# Substitutions in an antibody Fv against UPF0434 protein C7450_105185

Target, UPF0434 protein C7450_105185 from Pseudomonadota: MTNEPTSPANPASDEPSVAEGTRVDPKLLEILVCPLTKANLEYDAARQELISRPAKLAYPIRDGIPIMLPEEARSIE

Starting Fv, with heavy (HC) and light (LC) chains each numbered sequentially: VH: QVQLVQSGAEVKKPGASVKVSCKAFGYTFTDSTIHWVRQAPGQGLEWVGWIEPDDGYTRYAQKFQGRVTMTRDTSISTAYMELSRLRSDDTAVYYCARYLLSRGGKQDWYWGQGTMVTVSS VL: DIQMTQSPSSVSASVGDRVTIACQASQSVSNYLNWYQQRPGKAPQLLIYKASNLHSGVPSRFSGSGSGTDFTLTINSLQPEDFATYYCQQLFNPPFTFGGGTKLEIK

Computed backbone of the complex, before any changes:
């Protein structure tokens, strides 16, 4: 009987949904390429990023959706 | 070389809050994520959440939503985890762990020494 | 959440034995699965990442296999230092859940 409701606290964007909205579709990972280099991307699951080593960019994944915009990407290396 | 040094053990009463710190040495703090993992005595590992030190973005396991807050101070290369409304079953060792995916697809995981948090009446 | 089921919960074995530990995910995690070793009183240490890649410095008697939902960690020719608790963790999608652990004890 210990039901703890998800405490609302704050912005909805901080609450991961259980399955649908937060998961990366495996099919998407196979077809996405870097918009700058057209090279394959490396999935960094524990950071939720798609890495383009040639472009030195890491594209963020938000709520299971890749944000494939260079201006939103983290510079790496 | 890489080192994560956590704050000392804490003893708290139910209903209180605890804030654990994790100071990073030997790498550029904003290049890696910090994960928090806990382990109750004699029990397994439980993922609590992670923080992106670069922009402060966080993700928490659903079980801790509303009770945990992860923050960082990049000027002193330190991450924090605060857990509120403590219960006796929050008694655990709390670890911070640095994660980086390096060239060649190798994962780099380096763990702090752990912080014992004891919650008792 | 992806549930990780680890078996057995404990195993007794002798030095020189071969031990296999299983980990099952409630849904596919592709090959995004890590194995950790934890000695009493110590933080966990990475053994294997992405199902089958040995972490630097890990002896070759350790190996991992599997993909999707079913994974195994194998230790060939157990050494005294291998008696510890082993955990799997899926790293495909958050929350990055762990298995319940397998305690490997000397017989």
């Amino acid at each position: 009987m210990t039901n703890e409701p998800t405490s609302p606290a704050n912005p909805a964007s901080d609450e991961p949904s259980v399955a649908e909205g937060t998961r990366v579709d495996p099919k998407l990972l196979e077809i996405l390429v870097c918009p700058l280099t057209k090279a394959n991307l490396e999935y960094d699951a524990a950071r939720q990023e798609l890495i383009s080593r040639p472009a030195k960019l890491a594209y963020p994944i938000r709520d299971g959706i890749p944000i494939m915009l260079p201006e939103e990407a983290r510079s790496i290396e | 070389q890489v080192q994560l040094v956590q704050s000392g053990a804490e003893v708290k009463k139910p209903g209180a809050s605890v804030k654990v710190s994790c100071k990073a040495f030997g790498y550029t703090f904003t290049d890696s994520t910090i994960h928090w993992v806990r382990q109750a005595p004699g029990q397994g590992l439980e993922w609590v959440g992670w923080i992106e030190p670069d922009d402060g973005y966080t993700r928490y396991a659903q079980k801790f939503q509303g009770r945990v807050t992860m923050t960082r101070d990049t000027s002193i290369s330190t991450a924090y985890m605060e857990l509120s409304r403590l219960r006796s079953d929050d008694t655990a060792v709390y670890y911070c762990a640095r994660y980086l995916l390096s060239r060649g697809g190798k994962q780099d995981w380096y763990w702090g020494q752990g912080t014992m948090v004891t919650v008792s009446s | 959440d992806i549930q990780m089921t680890q078996s057995p919960s404990s195993v007794s074995a002798s030095v020189g034995d071969r031990v296999t530990i299983a980990c099952q995910a409630s849904q596919s995690v592709s090959n995004y699965l890590n194995w950790y070793q934890q000695r009493p009183g110590k933080a966990p240490q990475l053994l294997i990442y992405k199902a089958s890649n040995l972490h630097s410095g890990v002896p070759s008697r350790f190996s991992g296999s599997g993909s999707g939902t079913d994974f195994t960690l194998t230790i060939n020719s157990l050494q005294p230092e291998d008696f510890a608790t082993y955990y799997c963790q899926q790293l495909f999608n958050p929350p990055f859940t762990f298995g319940g652990g397998t305690k490997l004890e000397i017989k």

All structures and effects were computational predictions, and none was confirmed by experiment.

## Round 1

Substituting D to P at HC position 31 was predicted to destabilize the complex severely. The backbone of HC D31 had hydrogen-bonded to target R47, whereas the variant could not be placed reliably. Proline may have distorted that stretch of CDR-H1. The starting design remained the parent.

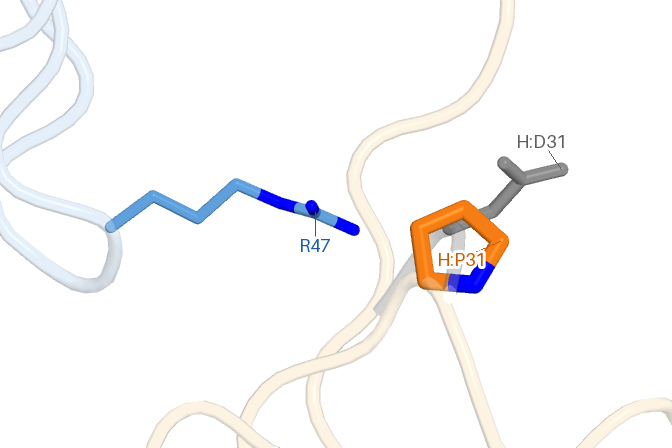
D (gray) to P (orange) at HC position 31, with target R47 in blue. The close-ups each come from a single predicted structure, whose polar contacts are dashed; some don't hold up in repeat predictions, and the text doesn't count them.

## Round 2

Together, S to R at HC position 32 and Y to F at LC position 32 made the modelled interface deteriorate sharply, and both were dropped. HC S32 had grazed target R47, and LC Y32 had rested against target Y43 and A45. No dependable binding mode emerged. Repulsion between the arginines was plausible, but neither substitution was tested alone.

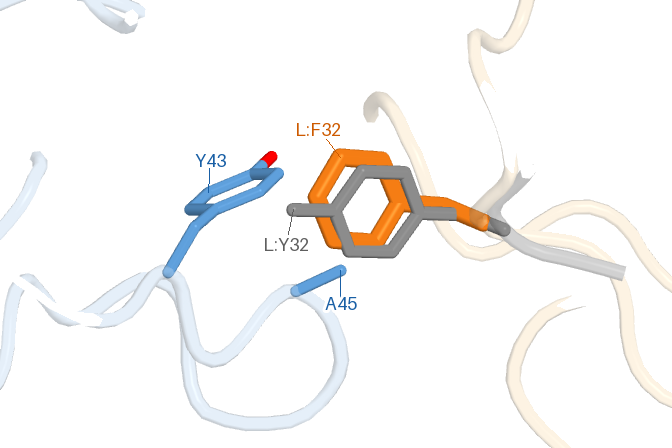
Y to F at LC position 32, with target Y43 and A45.

## Round 3

With F to W at LC position 96, the modelled interface held about level, and the parent was retained. The larger ring reached target A45 and Q48 as well as A46. However, LC F92 lost its packing against target Y43, and LC P94 against target Q48, possibly cancelling the gain.

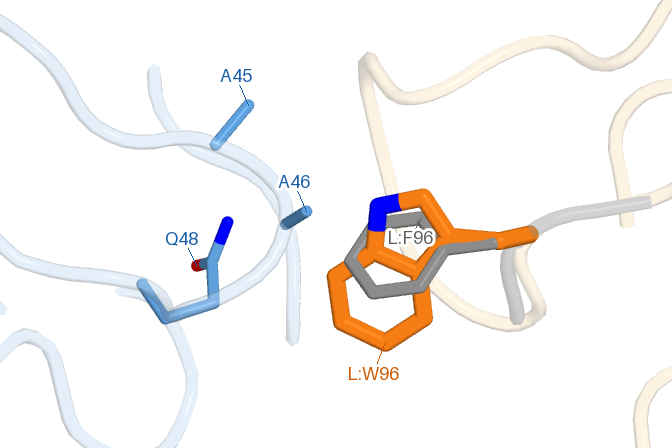
F to W at LC position 96, with target A45, A46 and Q48, the parent overlaid on the new pose.

## Round 4

The substitution E to W at HC position 52 was predicted to destabilize the complex greatly and was discarded. HC E52 had formed a salt bridge with target R47 while lying near the like-charged target E49. The variant's placement was uncertain, perhaps because a bulky indole fitted poorly among these charged side chains.

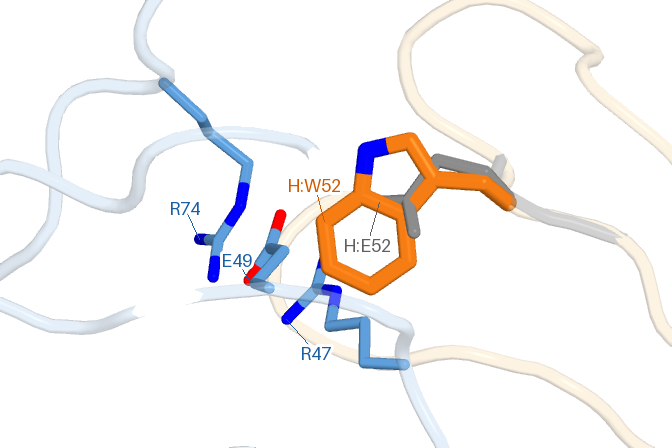
E to W at HC position 52, overlaid on the parent's pose, with target R47, E49 and R74.

## Round 5

When T to P at HC position 58 was combined with S to F at HC position 102, the modelled interface deteriorated, so the parent stood. HC T58 had made no consistent target contact, while the HC S102 backbone had hydrogen-bonded to target R53. Without a trustworthy model of the variant, strain from proline could not be distinguished from crowding by phenylalanine.

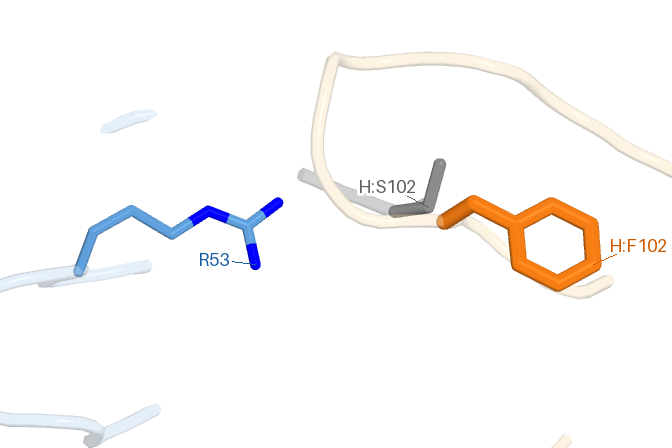
S to F at HC position 102, with target R53.

## Round 6

Changing E to K at HC position 52 left predicted stability essentially unchanged and was not carried forward. Lysine formed a salt bridge with target E49 and lay against target R47, close to the positive charges of both R47 and R62. Target R47 gained a salt bridge with HC D54 and hydrogen bonds with HC T33 and the HC S32 backbone, although HC T33 and LC L91 lost packing contacts. Either charge thus seemed acceptable, suggesting that tryptophan's drawback had been its bulk or lack of charge.

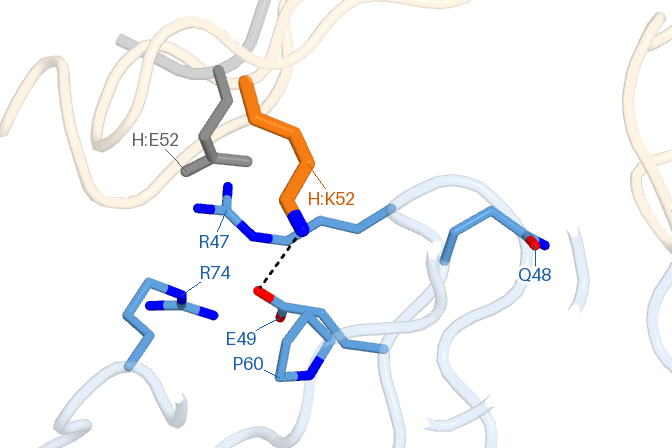
E to K at HC position 52, with target R47, Q48, E49 and R74.

## Round 7

R to K at HC position 103 made little difference to the modelled interface, and arginine stayed. It had only brushed target R53 and E77, and lysine brushed R53 alone, consistent with a conservative exchange at the periphery.

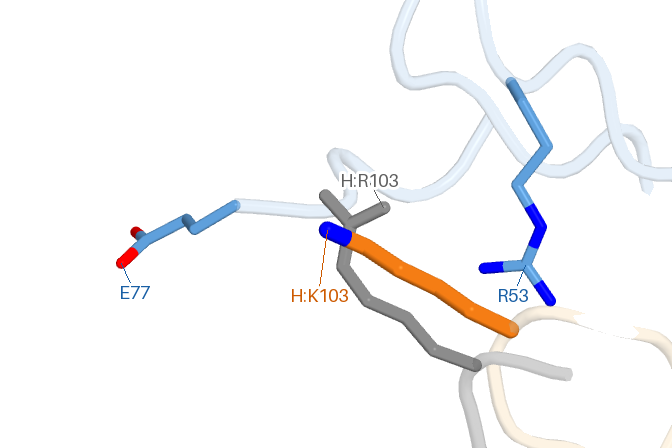
R to K at HC position 103, with target R53 and E77.

## Round 8

After H to I at HC position 35, the modelled interface deteriorated markedly, and the parent was kept. Histidine had hydrogen-bonded to the backbone of target A46, which an isoleucine side chain cannot do. Losing this anchor may explain why the variant found no reliable placement.

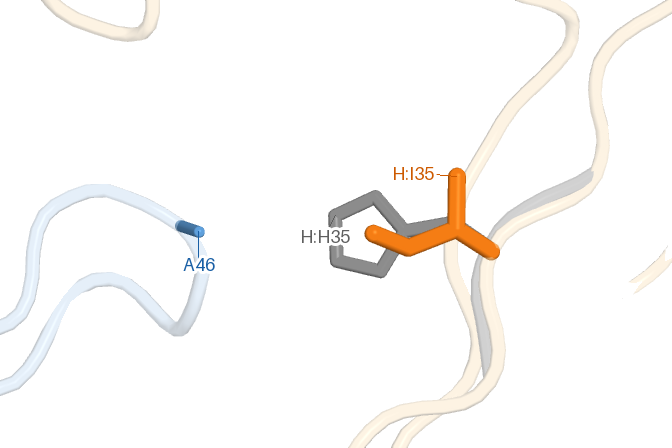
H to I at HC position 35, overlaid on the parent's pose, with target A46.

## Round 9

Substituting T to A at HC position 33 was predicted to stabilize the complex, and this variant became the parent. Alanine still lay against target R47, but the pose shifted. LC F92 lost its packing against target Y43, and LC N93 its hydrogen bond to the target V24 backbone. These losses did not explain the gain, though a smaller side chain may have let R47 settle more comfortably.

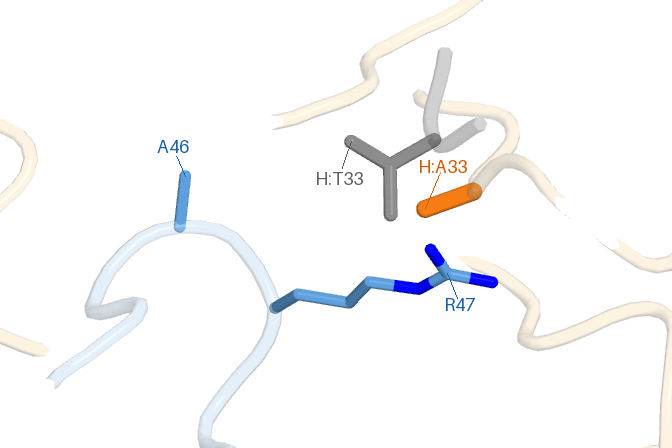
T to A at HC position 33, with target A46 and R47.

## Round 10

With D to E at HC position 54, the modelled interface improved, giving a new parent. Both acids packed against target R74. The two LC contacts lost in round 9 returned, while HC R103 ceased packing against target R53. The extra methylene may therefore have acted indirectly, by adjusting how the Fv sat.

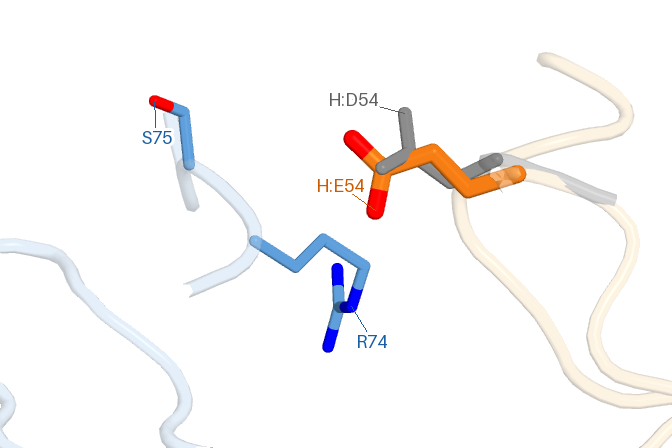
D to E at HC position 54, with target R74 and S75.

## Round 11

Pairing K to E at HC position 106 with N to D at LC position 93 had no appreciable effect on predicted stability, and neither was adopted. HC position 106 lacked a persistent target contact with either charge. LC D93 stayed against target R23 but lacked the asparagine's hydrogen bond to the target V24 backbone, and LC F92 no longer packed against target Y43. These contacts apparently contributed little.

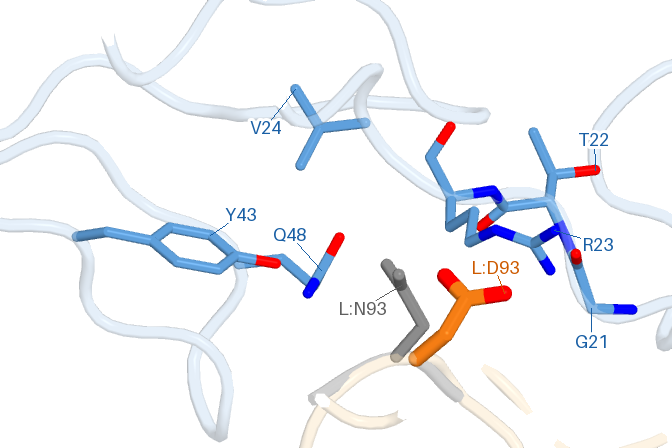
N to D at LC position 93, with target R23, V24 and Y43.

## Round 12

F to L at LC position 96 left the modelled interface about as favorable, and phenylalanine remained. Leucine touched target A46 but no longer A45, and packing was also lost between LC Y32 and target A45 and between LC F92 and target Y43. Taken with round 3, this suggested tolerance for hydrophobic residues of several sizes.

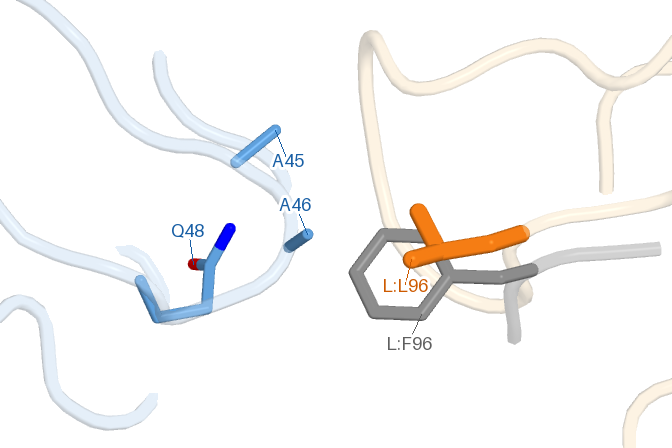
F to L at LC position 96, with target A45, A46 and Q48.

## Round 13

Together, R to Q at HC position 59 and Y to E at LC position 32 were predicted to stabilize the complex, and both entered the parent. HC R59 had only skimmed target T22 and D63, whereas glutamine lay against target A19 and hydrogen-bonded to T22. LC E32 gave up the tyrosine's contacts with target Y43 and A45 and made no lasting replacements.

The pose shifted: LC F92 left target P26 and Y43 for packing and a backbone hydrogen bond with target R23, and HC Y57 gained a hydrogen bond to the target D63 backbone. Closer engagement of these target loops may have supplied the benefit, which could not be assigned to either substitution alone.

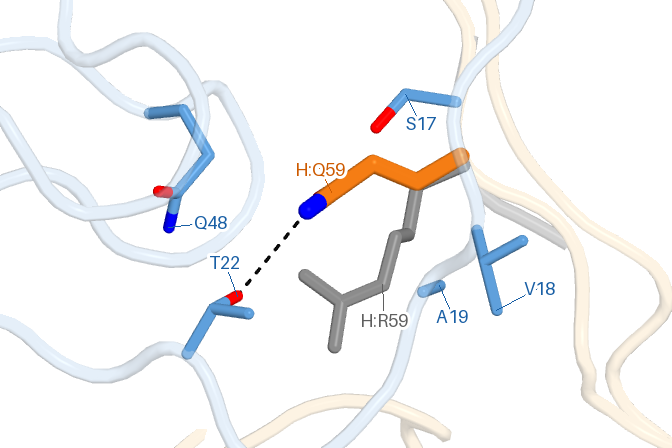
R to Q at HC position 59, with target S17, V18, A19 and T22, the parent overlaid on the new pose.

## Round 14

When E to Y at HC position 52 accompanied F to D at LC position 92, the modelled interface deteriorated severely, and both were rejected. The pair removed the glutamate that bridged to target R47 and the ring that lay against target R23, and no credible binding mode remained. The result echoed the aromatic substitution in round 4, although either change could have been responsible.

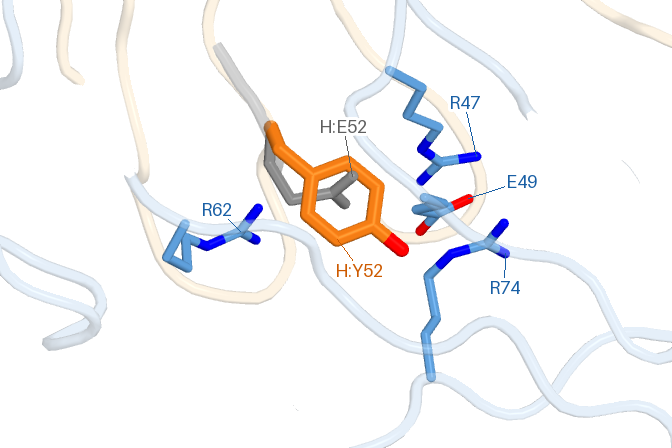
E to Y at HC position 52, overlaid on the parent's pose, with target R47, E49, R62 and R74.

## Round 15

Y to E at HC position 57 was predicted to destabilize the complex strongly, and tyrosine was retained. Glutamate kept contact with target R62 and added a salt bridge to it, but lost the hydrogen bond to the target D63 backbone. Hydrogen bonds from HC Q59 to target T22 and from the LC F92 backbone to target R23 also disappeared, while LC P94 gained contact with T22. The new charge pair apparently could not replace the ring and these bonds.

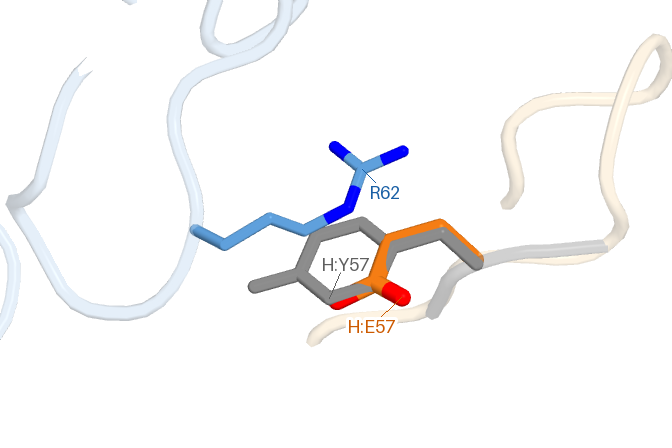
Y to E at HC position 57, with target R62, the parent overlaid on the new pose.

## Final design and target preferences

The best design arose in round 13 and carried HC A33, HC E54, HC Q59 and LC E32. Its interface was modelled with confidence and improved greatly on the starting one.

Final sequence: VH: QVQLVQSGAEVKKPGASVKVSCKAFGYTFTDSAIHWVRQAPGQGLEWVGWIEPEDGYTQYAQKFQGRVTMTRDTSISTAYMELSRLRSDDTAVYYCARYLLSRGGKQDWYWGQGTMVTVSS VL: DIQMTQSPSSVSASVGDRVTIACQASQSVSNELNWYQQRPGKAPQLLIYKASNLHSGVPSRFSGSGSGTDFTLTINSLQPEDFATYYCQQLFNPPFTFGGGTKLEIK

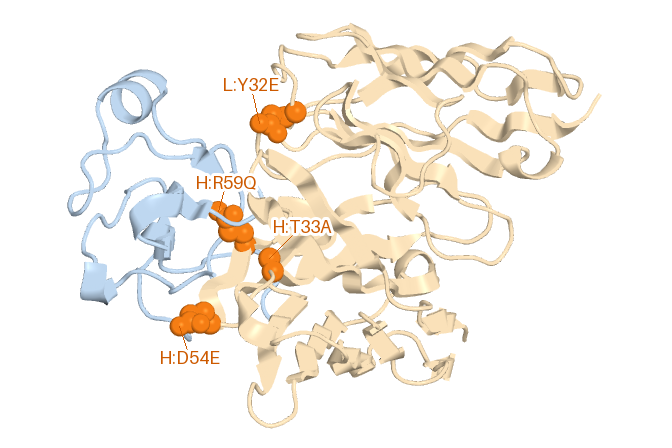
The final complex, with the target pale blue, the Fv pale orange and side chains differing from the start as orange spheres.

The predictions favored a binder that enclosed the target segment D44 to Q48. Target R47 was surrounded by a small HC A33, aromatic HC W50 and Y99, charged HC E52 and the CDR-H1 backbone. HC H35 hydrogen-bonded to the target A46 backbone, and HC Y99 to target D44. LC position 96 accepted any of the three hydrophobic residues tried against target A46.

Around this core, the models favored glutamate at HC position 54 beside target R74 and tyrosine at HC position 57 against target R62 and D63. They also favored neutral, polar HC Q59 near target A19 and T22, tested only alongside LC E32. They disfavored proline at HC position 31, isoleucine at HC position 35, a bulky aromatic at HC position 52, and trading HC Y57 for an acid, even one that made a salt bridge.